# Fitting an antibody to a tautomerase helix and loop

A histidine sits on a helix with a glutamate one turn away on either side. It is the landmark of this site on a putative tautomerase from Pseudomonadota, a surface that also takes in the short loop leading into the helix. The binder is an antibody Fv with a heavy and a light chain.

Target sequence: MPHVIIKLYAGRSEAQKHQIAEAVAQAVMASAGSSEAAVSVSIEDVDPEHWNEKVFEPDIRARAETLYKKPGYEPK

Starting Fv: VH: QVQLVQSGAEVKKPGASVKVSCKASGYTFTGAIINWMRQAPGQGLEWMGWIYPKSGRKTYADKFQGRVTFTLDTSISTAYMELSRLRSDDTAVYYCARESYDINTGELDMIWGQGTLVTVSS VL: DVVMTQSPLSLPVTLGQPASISCRSSQSLLIGDGISQLHWYLQKPGQSPQLLIYEASKRYSGVPDRFSGSGSGTDFTLKISRVEAEDVGVYYCMQQLRSPQTFGQGTKLEIK

Folding the sequences together gives this model.
């Protein structure tokens, strides 16, 4: 039962966020063989000023062992 | 061609409710957000909230919270806005608008219905 | 709420001349990748509003290229390079960054 958590810079429209969630759900269905009913997607808006403290440090740097796709950026 | 056709004008007394319909055609109804706006005579536009037909997710502007309800009948591709406990300052043209975003091109699309005049008078 | 302030509120213009409308927001409308969540609508007499410009500067499909938008953050401008009779109506800027979404007061463009 895949659950996908997407964290984004705040400010994208609801219409765009709905399309992002749909596209991600479809990709998971196709790649993992999951049914639509089994897949859930949440989207969390994050203020850009707090990206490093709320996302990069806890979710990317601290969890490097489970990071299957690395970012091409590094915070300063 | 995307089209939104709204129900006809209504006259109501203070304290009553009104339910405006918005029938959609020309696209997959469940695939786009429906916004609701209003415009008092001679005044500017005011956003009331949105509903996403696929999931039923919705947001009401705080000003209308507790008085407005958005509902759907997906079998006839129709959205509804009901406003209760009407006051004279609720007299306005009410609009539905279909909002969609193309993630491939980055295009915003916003198509409005023709509007529904609701008059609240004693 | 984010307050959207338009100027002028009334804009008489001679046919064929340029027109410019200003919109200022009480808060920045930038998202973190440089896009401003500011849109422009035209409401022609007796019609519902129609989208002209989205995300400050992107022209909606079918809108003539004499319409252009510029600005970022808090200060935005809609320009019409050469006003035509069909351009008469009320122009609204609208922010879509913060709930509730809010509109400017409107600018009534008329031919003098």
């Amino acid at each position: 039962m895949p659950h996908v958590i997407i964290k984004l810079y705040a400010g994208r429209s609801e219409a765009q966020k709905h399309q992002i969630a749909e596209a991600v759900a479809q990709a998971v269905m196709a790649s993992a063989g999951s049914s639509e009913a089994a897949v859930s997607v949440s989207i969390e808006d994050v203020d850009p000023e707090h990206w490093n403290e709320k996302v990069f440090e806890p979710d990317i740097r601290a969890r490097a062992e489970t990071l299957y796709k690395k970012p091409g950026y590094e915070p300063k | 061609q995307v089209q939104l056709v709204q129900s006809g004008a209504e006259v109501k007394k203070p304290g009553a409710s009104v339910k405006v319909s918005c029938k959609a055609s020309g696209y997959t109804f469940t695939g786009a957000i429906i916004n609701w706006m209003r415009q008092a005579p001679g005044q500017g536009l005011e956003w009331m909230g949105w509903i996403y037909p696929k999931s039923g997710r919705k947001t009401y502007a705080d000003k209308f919270q507790g008085r407005v309800t958005f509902t759907l009948d997906t079998s006839i591709s129709t959205a509804y806005m009901e406003l209760s406990r009407l006051r004279s300052d609720d007299t306005a043209v009410y609009y539905c608008a279909r909002e969609s975003y193309d993630i491939n091109t980055g295009e915003l699309d916003m198509i409005w219905g023709q509007g529904t005049l609701v008059t609240v008078s004693s | 709420d984010v307050v959207m302030t338009q100027s002028p509120l009334s804009l008489p213009v001679t046919l064929g001349q340029p027109a410019s409308i200003s919109c200022r927001s009480s808060q920045s409308l930038l998202i973190g990748d440089g896009i401003s969540q500011l849109h422009w609508y035209l409401q022609k007499p007796g019609q519902s509003p129609q989208l002209l410009i989205y995300e400050a500067s992107k022209r909606y499909s079918g809108v003539p290229d004499r319409f252009s938008g510029s600005g970022s953050g808090t200060d935005f401008t809609l320009k019409i390079s050469r006003v035509e009779a069909e351009d008469v109506g009320v122009y609204y800027c609208m922010q879509q960054l913060r709930s509730p979404q809010t509109f400017g007061q409107g600018t009534k463009l008329e031919i003098k």

All structures here are predicted, and every outcome comes from comparing computed assessments of the interface, with nothing measured. Residues are numbered sequentially along each chain, not by an antibody scheme. Each variant is compared with the parent sequence, meaning the best design up to that point.

## The light chain's first and third loops

The first variant, light p.Gln37Glu, turns an amide in CDR-L1 into an acid of similar size. The starting Fv cannot be placed reliably on the target, so the glutamine has no assignable partners. The variant is predicted to bind worse and is dropped. Its placement is also uncertain, leaving no contacts to explain the result.

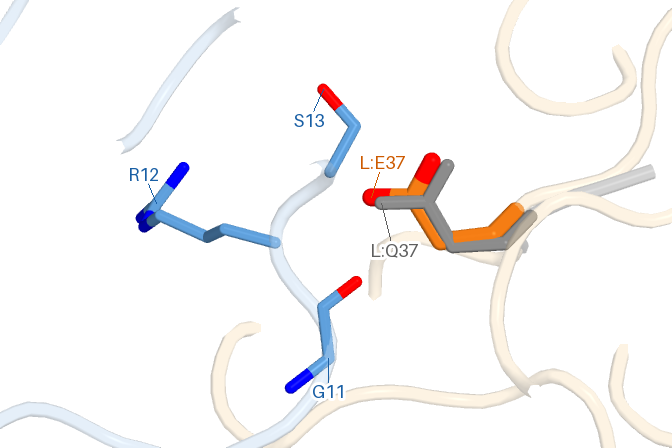
Light p.Gln37Glu near target Gly11, Arg12 and Ser13, with the old side chain gray, the new one orange and target residues blue. Throughout, dashed lines are the polar contacts of just the one model drawn; the description keeps to bonds found in a majority of the models.

In CDR-L3, light p.Gln101Ser shortens another glutamine whose partners are unknown. This substitution is predicted to be neutral and is not kept. The Fv still has no dependable binding mode.

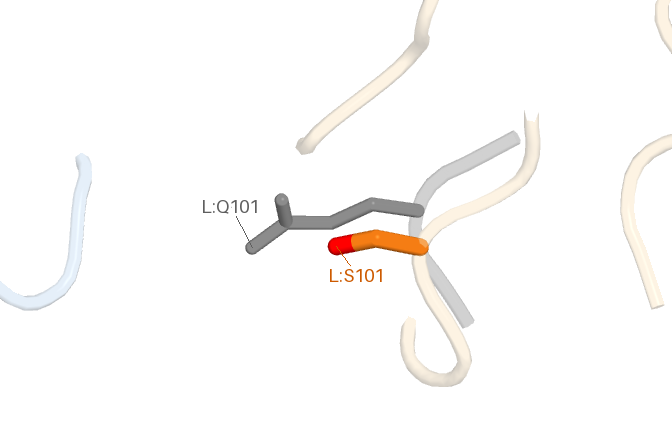
Light p.Gln101Ser, with no target residue near enough to draw.

Light p.Gly32Gln adds a polar side chain at a CDR-L1 glycine, again with no established contacts. The variant is predicted to bind better and becomes the parent sequence. The complex now has a credible arrangement, in which light Gln32 rests against target Tyr9. The added surface may be responsible, although replacing glycine could also help by making the loop less flexible.

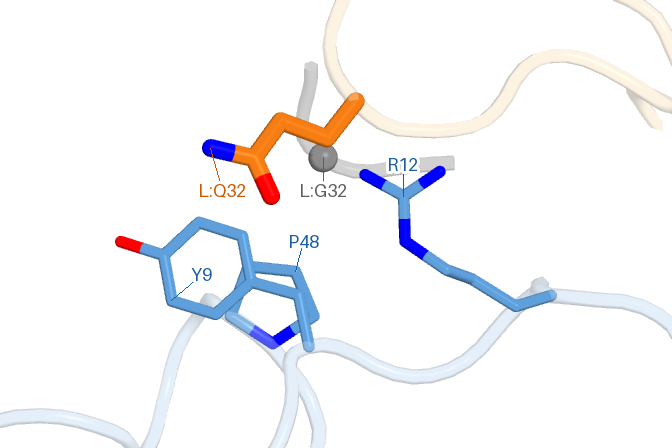
Light p.Gly32Gln with target Tyr9, Arg12 and Pro48.

## Along the helix and its preceding loop

Heavy p.Tyr52Thr replaces a CDR-H2 ring that lies against target His18 with a small, branched side chain. Predicted binding is about the same, so the parent sequence stays. Threonine still reaches His18, and the backbone of heavy Gly31 gains a hydrogen bond to target Gln19. A large aromatic group seems unnecessary for this contact.

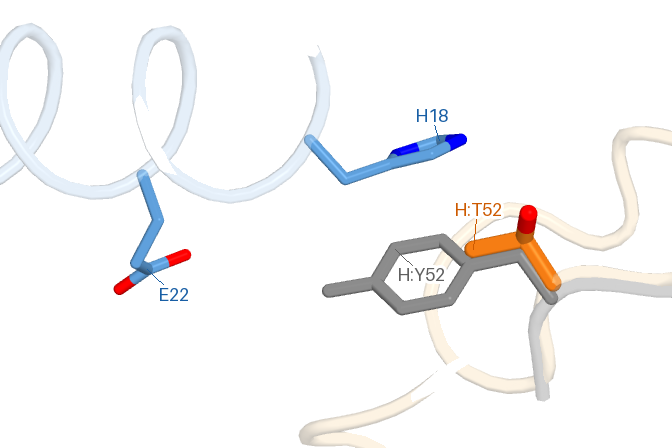
Heavy p.Tyr52Thr beside target His18 and Glu22.

Heavy p.Glu99Met removes the charge from a CDR-H3 residue that touches target Ala15. It is predicted to destabilize the complex severely and is discarded. The Fv can no longer be positioned with confidence. Although methionine might seem a natural neighbor for alanine, the carboxylate may have a role that this contact does not reveal.

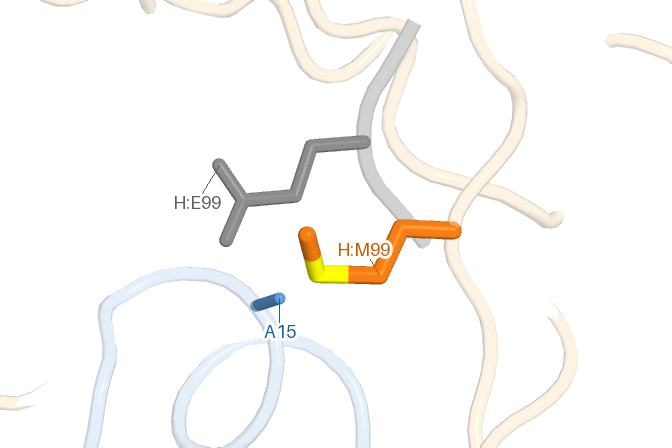
Heavy p.Glu99Met next to target Ala15.

Light p.Asp33Tyr exchanges a CDR-L1 aspartate, salt-bridged to target Arg12, for an aromatic residue. The two designs are comparable by the score, and aspartate stays. Tyrosine lies against Arg12, while heavy Arg57 meets target His18 and the heavy Gly31 backbone hydrogen-bonds to target Gln19. These gains may offset the lost charge pair.

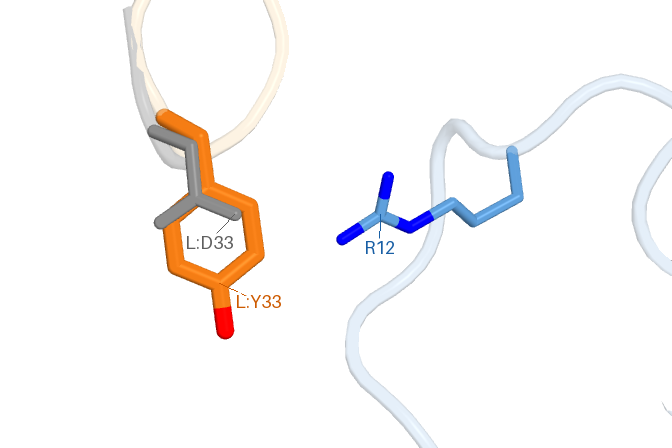
Light p.Asp33Tyr alongside target Arg12.

In the same CDR, light p.Ile31Thr puts a smaller, more polar residue where isoleucine covers target Gly11. This variant is predicted to bind far worse, so isoleucine is retained. No reliable arrangement of the complex remains. Glycine leaves the target backbone open to close approach, and threonine may lack the nonpolar bulk to fit snugly over it.

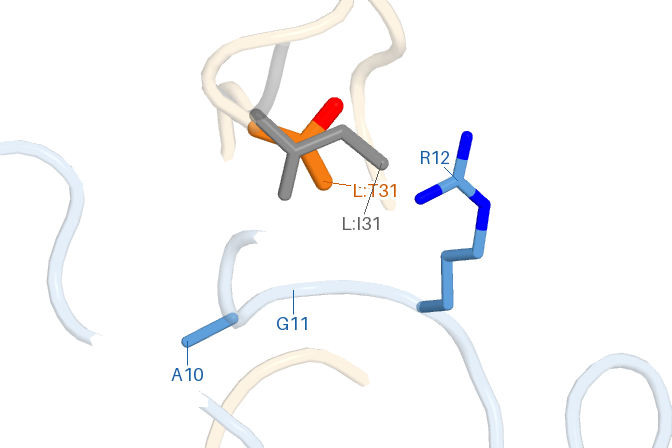
Light p.Ile31Thr with target Ala10, Gly11 and Arg12.

## CDR-H2 and CDR-L3

Heavy p.Trp50Tyr changes the aromatic residue of CDR-H2 that sits against target Glu14 and His18. The substitution is predicted to stabilize the complex and is carried forward. Tyrosine preserves the packing and hydrogen-bonds to both residues, which suggests that its hydroxyl suits this polar patch. Elsewhere, heavy Arg57 reaches His18, light Gln96 meets target Ser13 and the heavy Gly31 backbone bonds to target Gln19, while heavy Ile33 loses Glu14.

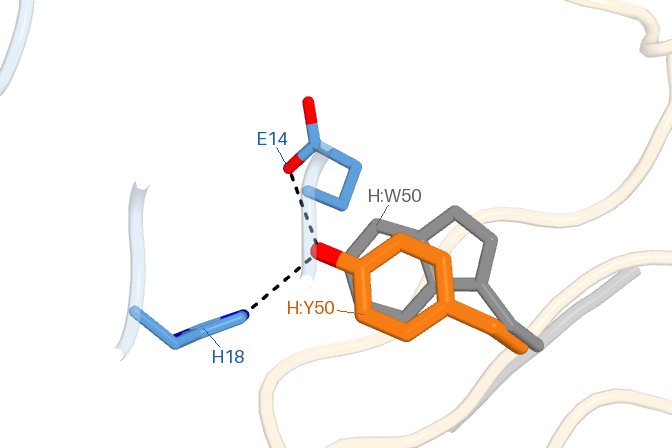
Heavy p.Trp50Tyr beside target Glu14 and His18.

Nearby, heavy p.Lys54Thr replaces a lysine that lies along target Glu22 and forms salt bridges with both Glu22 and Glu36. By the score, the variant is greatly inferior, and it is rejected. Threonine only grazes Glu22. Packing also disappears between heavy Tyr50 and target His18, and between light Gln96 and target Ser13. The paired acids probably call for both the reach and the positive charge of lysine.

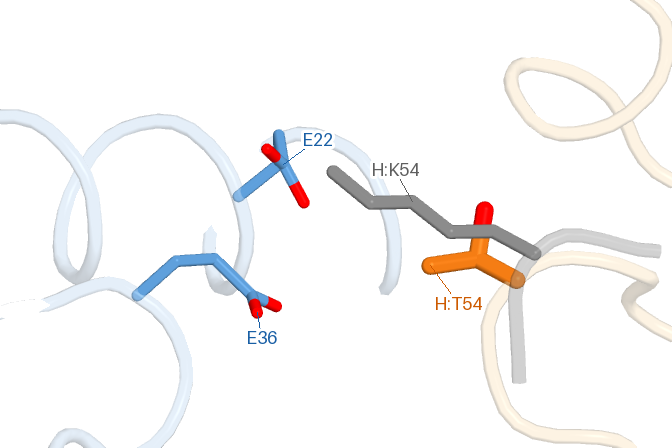
Heavy p.Lys54Thr with target Glu22 and Glu36.

Light p.Arg98Gly strips the side chain from a CDR-L3 arginine that has no consistent target partner in the parent sequence. The predicted effect is neutral, and the substitution is not adopted. Glycine makes no lasting contact either, so there appears to be little to lose in this background.

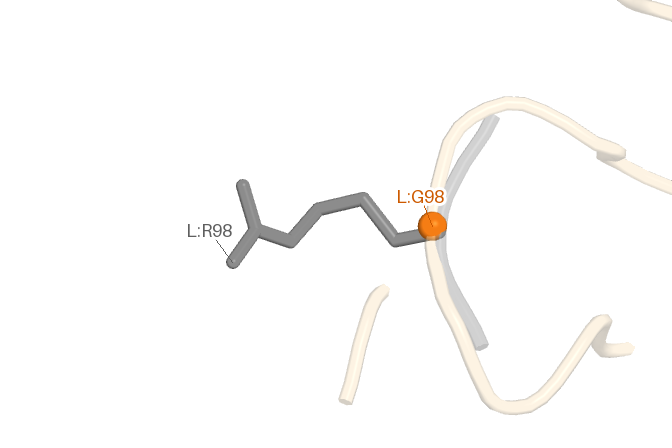
Light p.Arg98Gly, with no target residue close enough to be shown.

Heavy p.Tyr50Arg offers a positive charge in place of the ring that packs against and hydrogen-bonds to target Glu14 and His18. It is predicted to be strongly deleterious, and tyrosine stays. The binding mode becomes uncertain. An acid nearby is evidently not enough to favor arginine, perhaps because a flexible chain cannot reproduce the fit of the ring.

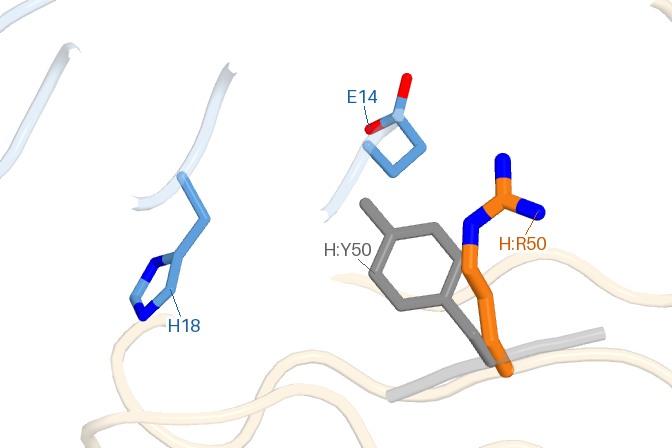
Heavy p.Tyr50Arg near target Glu14 and His18.

Light p.Leu97Phe enlarges a hydrophobic CDR-L3 residue in contact with target Gly11. Superior by the score, this variant becomes the parent sequence. Phenylalanine covers target Ala10 as well as Gly11. These small residues probably leave room for a flat ring to settle along the loop.

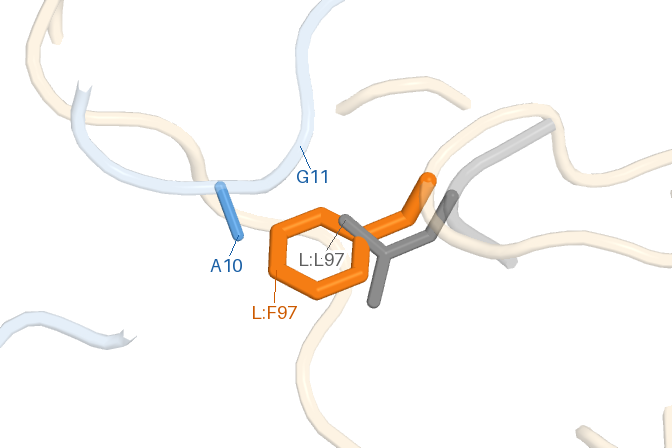
Light p.Leu97Phe with target Ala10 and Gly11.

## Around the first turns of the helix

Heavy p.Tyr101Phe removes the hydroxyl from a CDR-H3 tyrosine that leans on target Ala15 and Gln16 and hydrogen-bonds to the latter. Predicted binding hardly changes, and the parent sequence is kept. Phenylalanine maintains the packing without the hydrogen bond, implying that this bond contributes little overall.

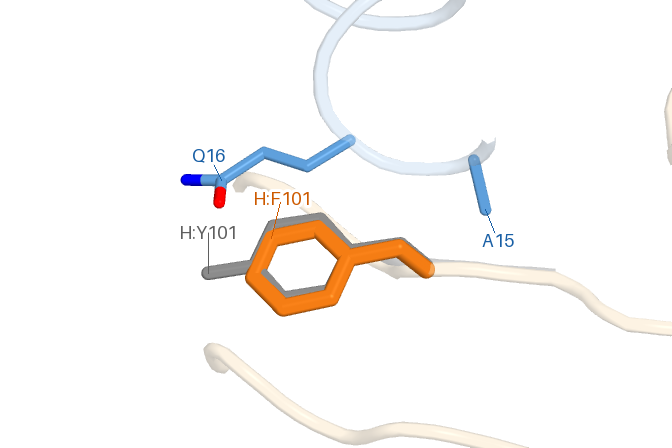
Heavy p.Tyr101Phe beside target Ala15 and Gln16.

Heavy p.Tyr50Trp restores the original residue where tyrosine contacts and hydrogen-bonds to target Glu14 and His18, now with light Phe97 present. The reversion is predicted to bind much worse and is set aside. Tryptophan touches only Glu14 and makes neither bond. Heavy Ile33 regains Glu14, but target Glu22 loses its hydrogen bond from heavy Tyr52 and its packing with heavy Lys54. The larger ring may shift how CDR-H2 sits along the helix.

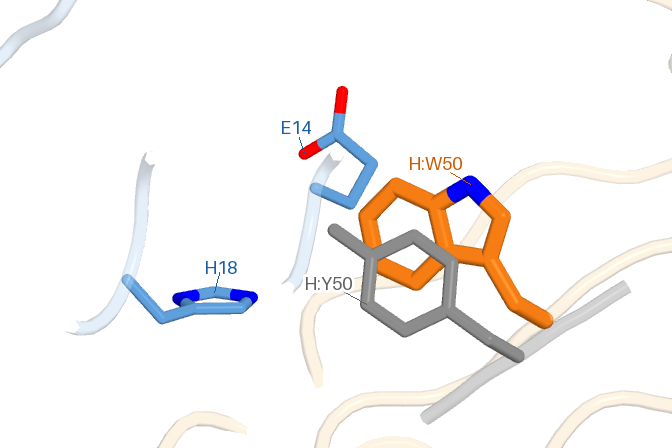
Heavy p.Tyr50Trp with target Glu14 and His18.

Heavy p.Tyr50Asp substitutes a short acid for the same tyrosine spanning target Glu14 and His18. This is predicted to destabilize the complex, so tyrosine remains. Aspartate scarcely reaches Glu14, and the hydrogen bonds from heavy Tyr52 to target Glu22 and from heavy Tyr101 to target Gln16 vanish. New contacts from heavy Ile33, light Ile31 and light Gln37, to target Glu14, Arg12 and Gln16 respectively, do not compensate. Aspartate is probably too short and may be repelled by Glu14.

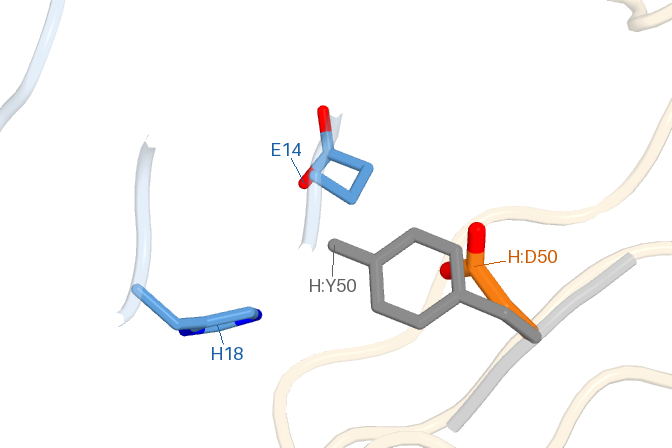
Heavy p.Tyr50Asp near target Glu14 and His18.

In CDR-H3, heavy p.Glu99Ile puts a branched hydrophobic residue in place of the glutamate against target Ala15. The variant is far inferior by the score and is not retained. Isoleucine still touches Ala15, but heavy Tyr50 stops packing against target His18, and heavy Ile103 trades target Gln19 for Ala23. Heavy Tyr101 picks up Gln19, and light Ile31 reaches target Arg12. Together with the methionine result, this rearrangement suggests that glutamate helps hold the loops in register.

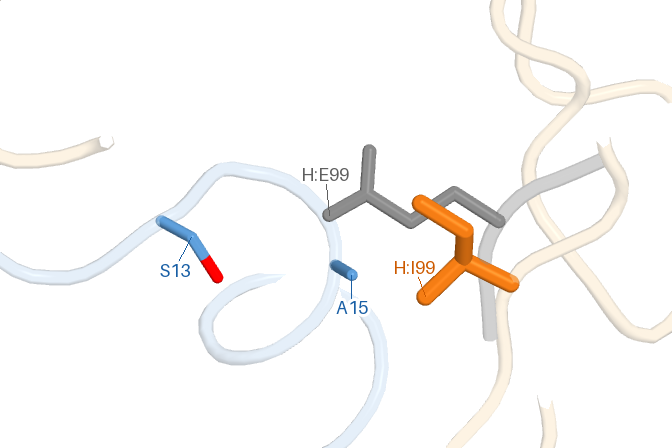
Heavy p.Glu99Ile with target Ser13 and Ala15.

Light p.Gln96Asn shortens a CDR-L3 amide that only brushes target Gly11 and Ser13. It is predicted to be neutral, leaving the parent sequence unchanged. Asparagine makes the same marginal contacts, and the hydrogen bond from heavy Tyr52 to target Glu22 is lost at no evident cost.

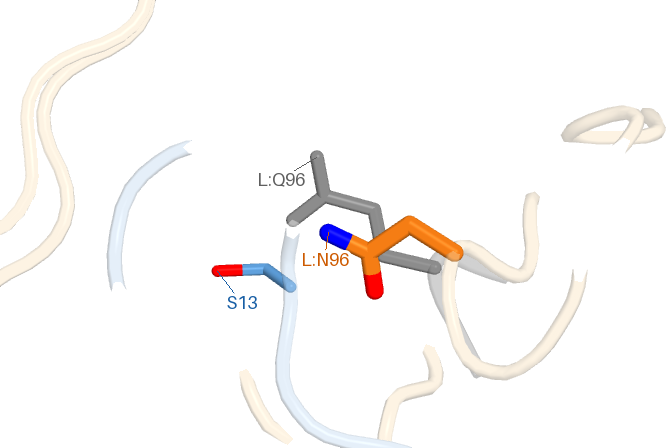
Light p.Gln96Asn next to target Ser13.

Heavy p.Tyr101Met substitutes a flexible chain for the ring that covers target Ala15 and Gln16 and hydrogen-bonds to Gln16. The variant is predicted to bind worse and is dropped. Methionine keeps the Gln16 packing and gains a backbone hydrogen bond to target Gln19, but gives up Ala15 and the bond to Gln16. Since phenylalanine is tolerated, loss of the ring is the likelier cause.

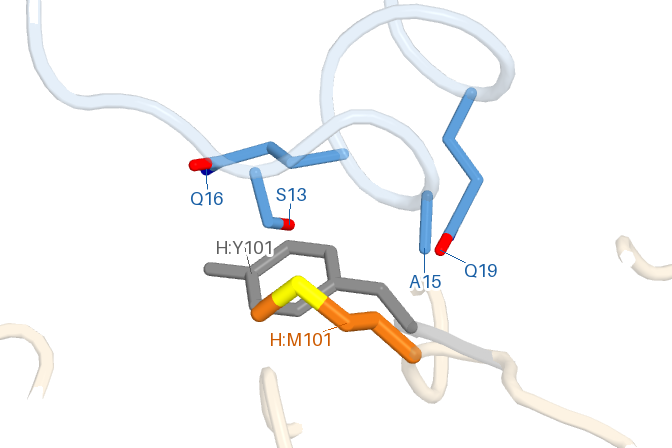
Heavy p.Tyr101Met among target Ser13, Ala15, Gln16 and Gln19.

## The whole interface

The best design combines heavy p.Trp50Tyr with light p.Gly32Gln/p.Leu97Phe. It is predicted to bind far better than the starting Fv, although its interface is modelled with only moderate confidence.

Final Fv: VH: QVQLVQSGAEVKKPGASVKVSCKASGYTFTGAIINWMRQAPGQGLEWMGYIYPKSGRKTYADKFQGRVTFTLDTSISTAYMELSRLRSDDTAVYYCARESYDINTGELDMIWGQGTLVTVSS VL: DVVMTQSPLSLPVTLGQPASISCRSSQSLLIQDGISQLHWYLQKPGQSPQLLIYEASKRYSGVPDRFSGSGSGTDFTLKISRVEAEDVGVYYCMQQFRSPQTFGQGTKLEIK

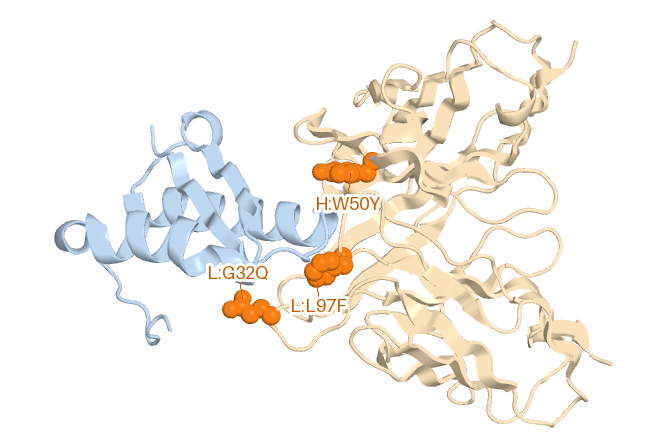
The final complex, with the target pale blue, the binder pale orange and the side chains that differ from the start as orange spheres.

Along the target helix, the predictions favor tyrosine at heavy position 50, where it both packs against and hydrogen-bonds to Glu14 and His18. They also favor a long, positive side chain at heavy 54 for target Glu22 and Glu36, and an aromatic ring at heavy 101 over target Ala15 and Gln16, with the hydroxyl optional. Glutamate is preferred at heavy 99, though its contact with Ala15 does not explain why.

At the target's Ala10 and Gly11, the predictions favor ample hydrophobic cover from light Ile31 and Phe97, with light Gln32 extending the interface to target Tyr9. Light Gln37 hydrogen-bonds to the Gly11 backbone in the final model. Salt bridges join light Asp33 to target Arg12 and light Arg98 to target Asp47, but both positions tolerate a substitution in earlier parent sequences, in the case of Arg98 before its bridge appears. Heavy 52, light 96 and light 101 also accept the one replacement tried at each.

The computed results argue against tryptophan, arginine or aspartate at heavy 50, a short neutral residue at heavy 54, hydrophobic replacements at heavy 99 and removal of the ring at heavy 101. On the light chain, they disfavor a small polar residue at 31 and, at least in the starting Fv, an acid at 37.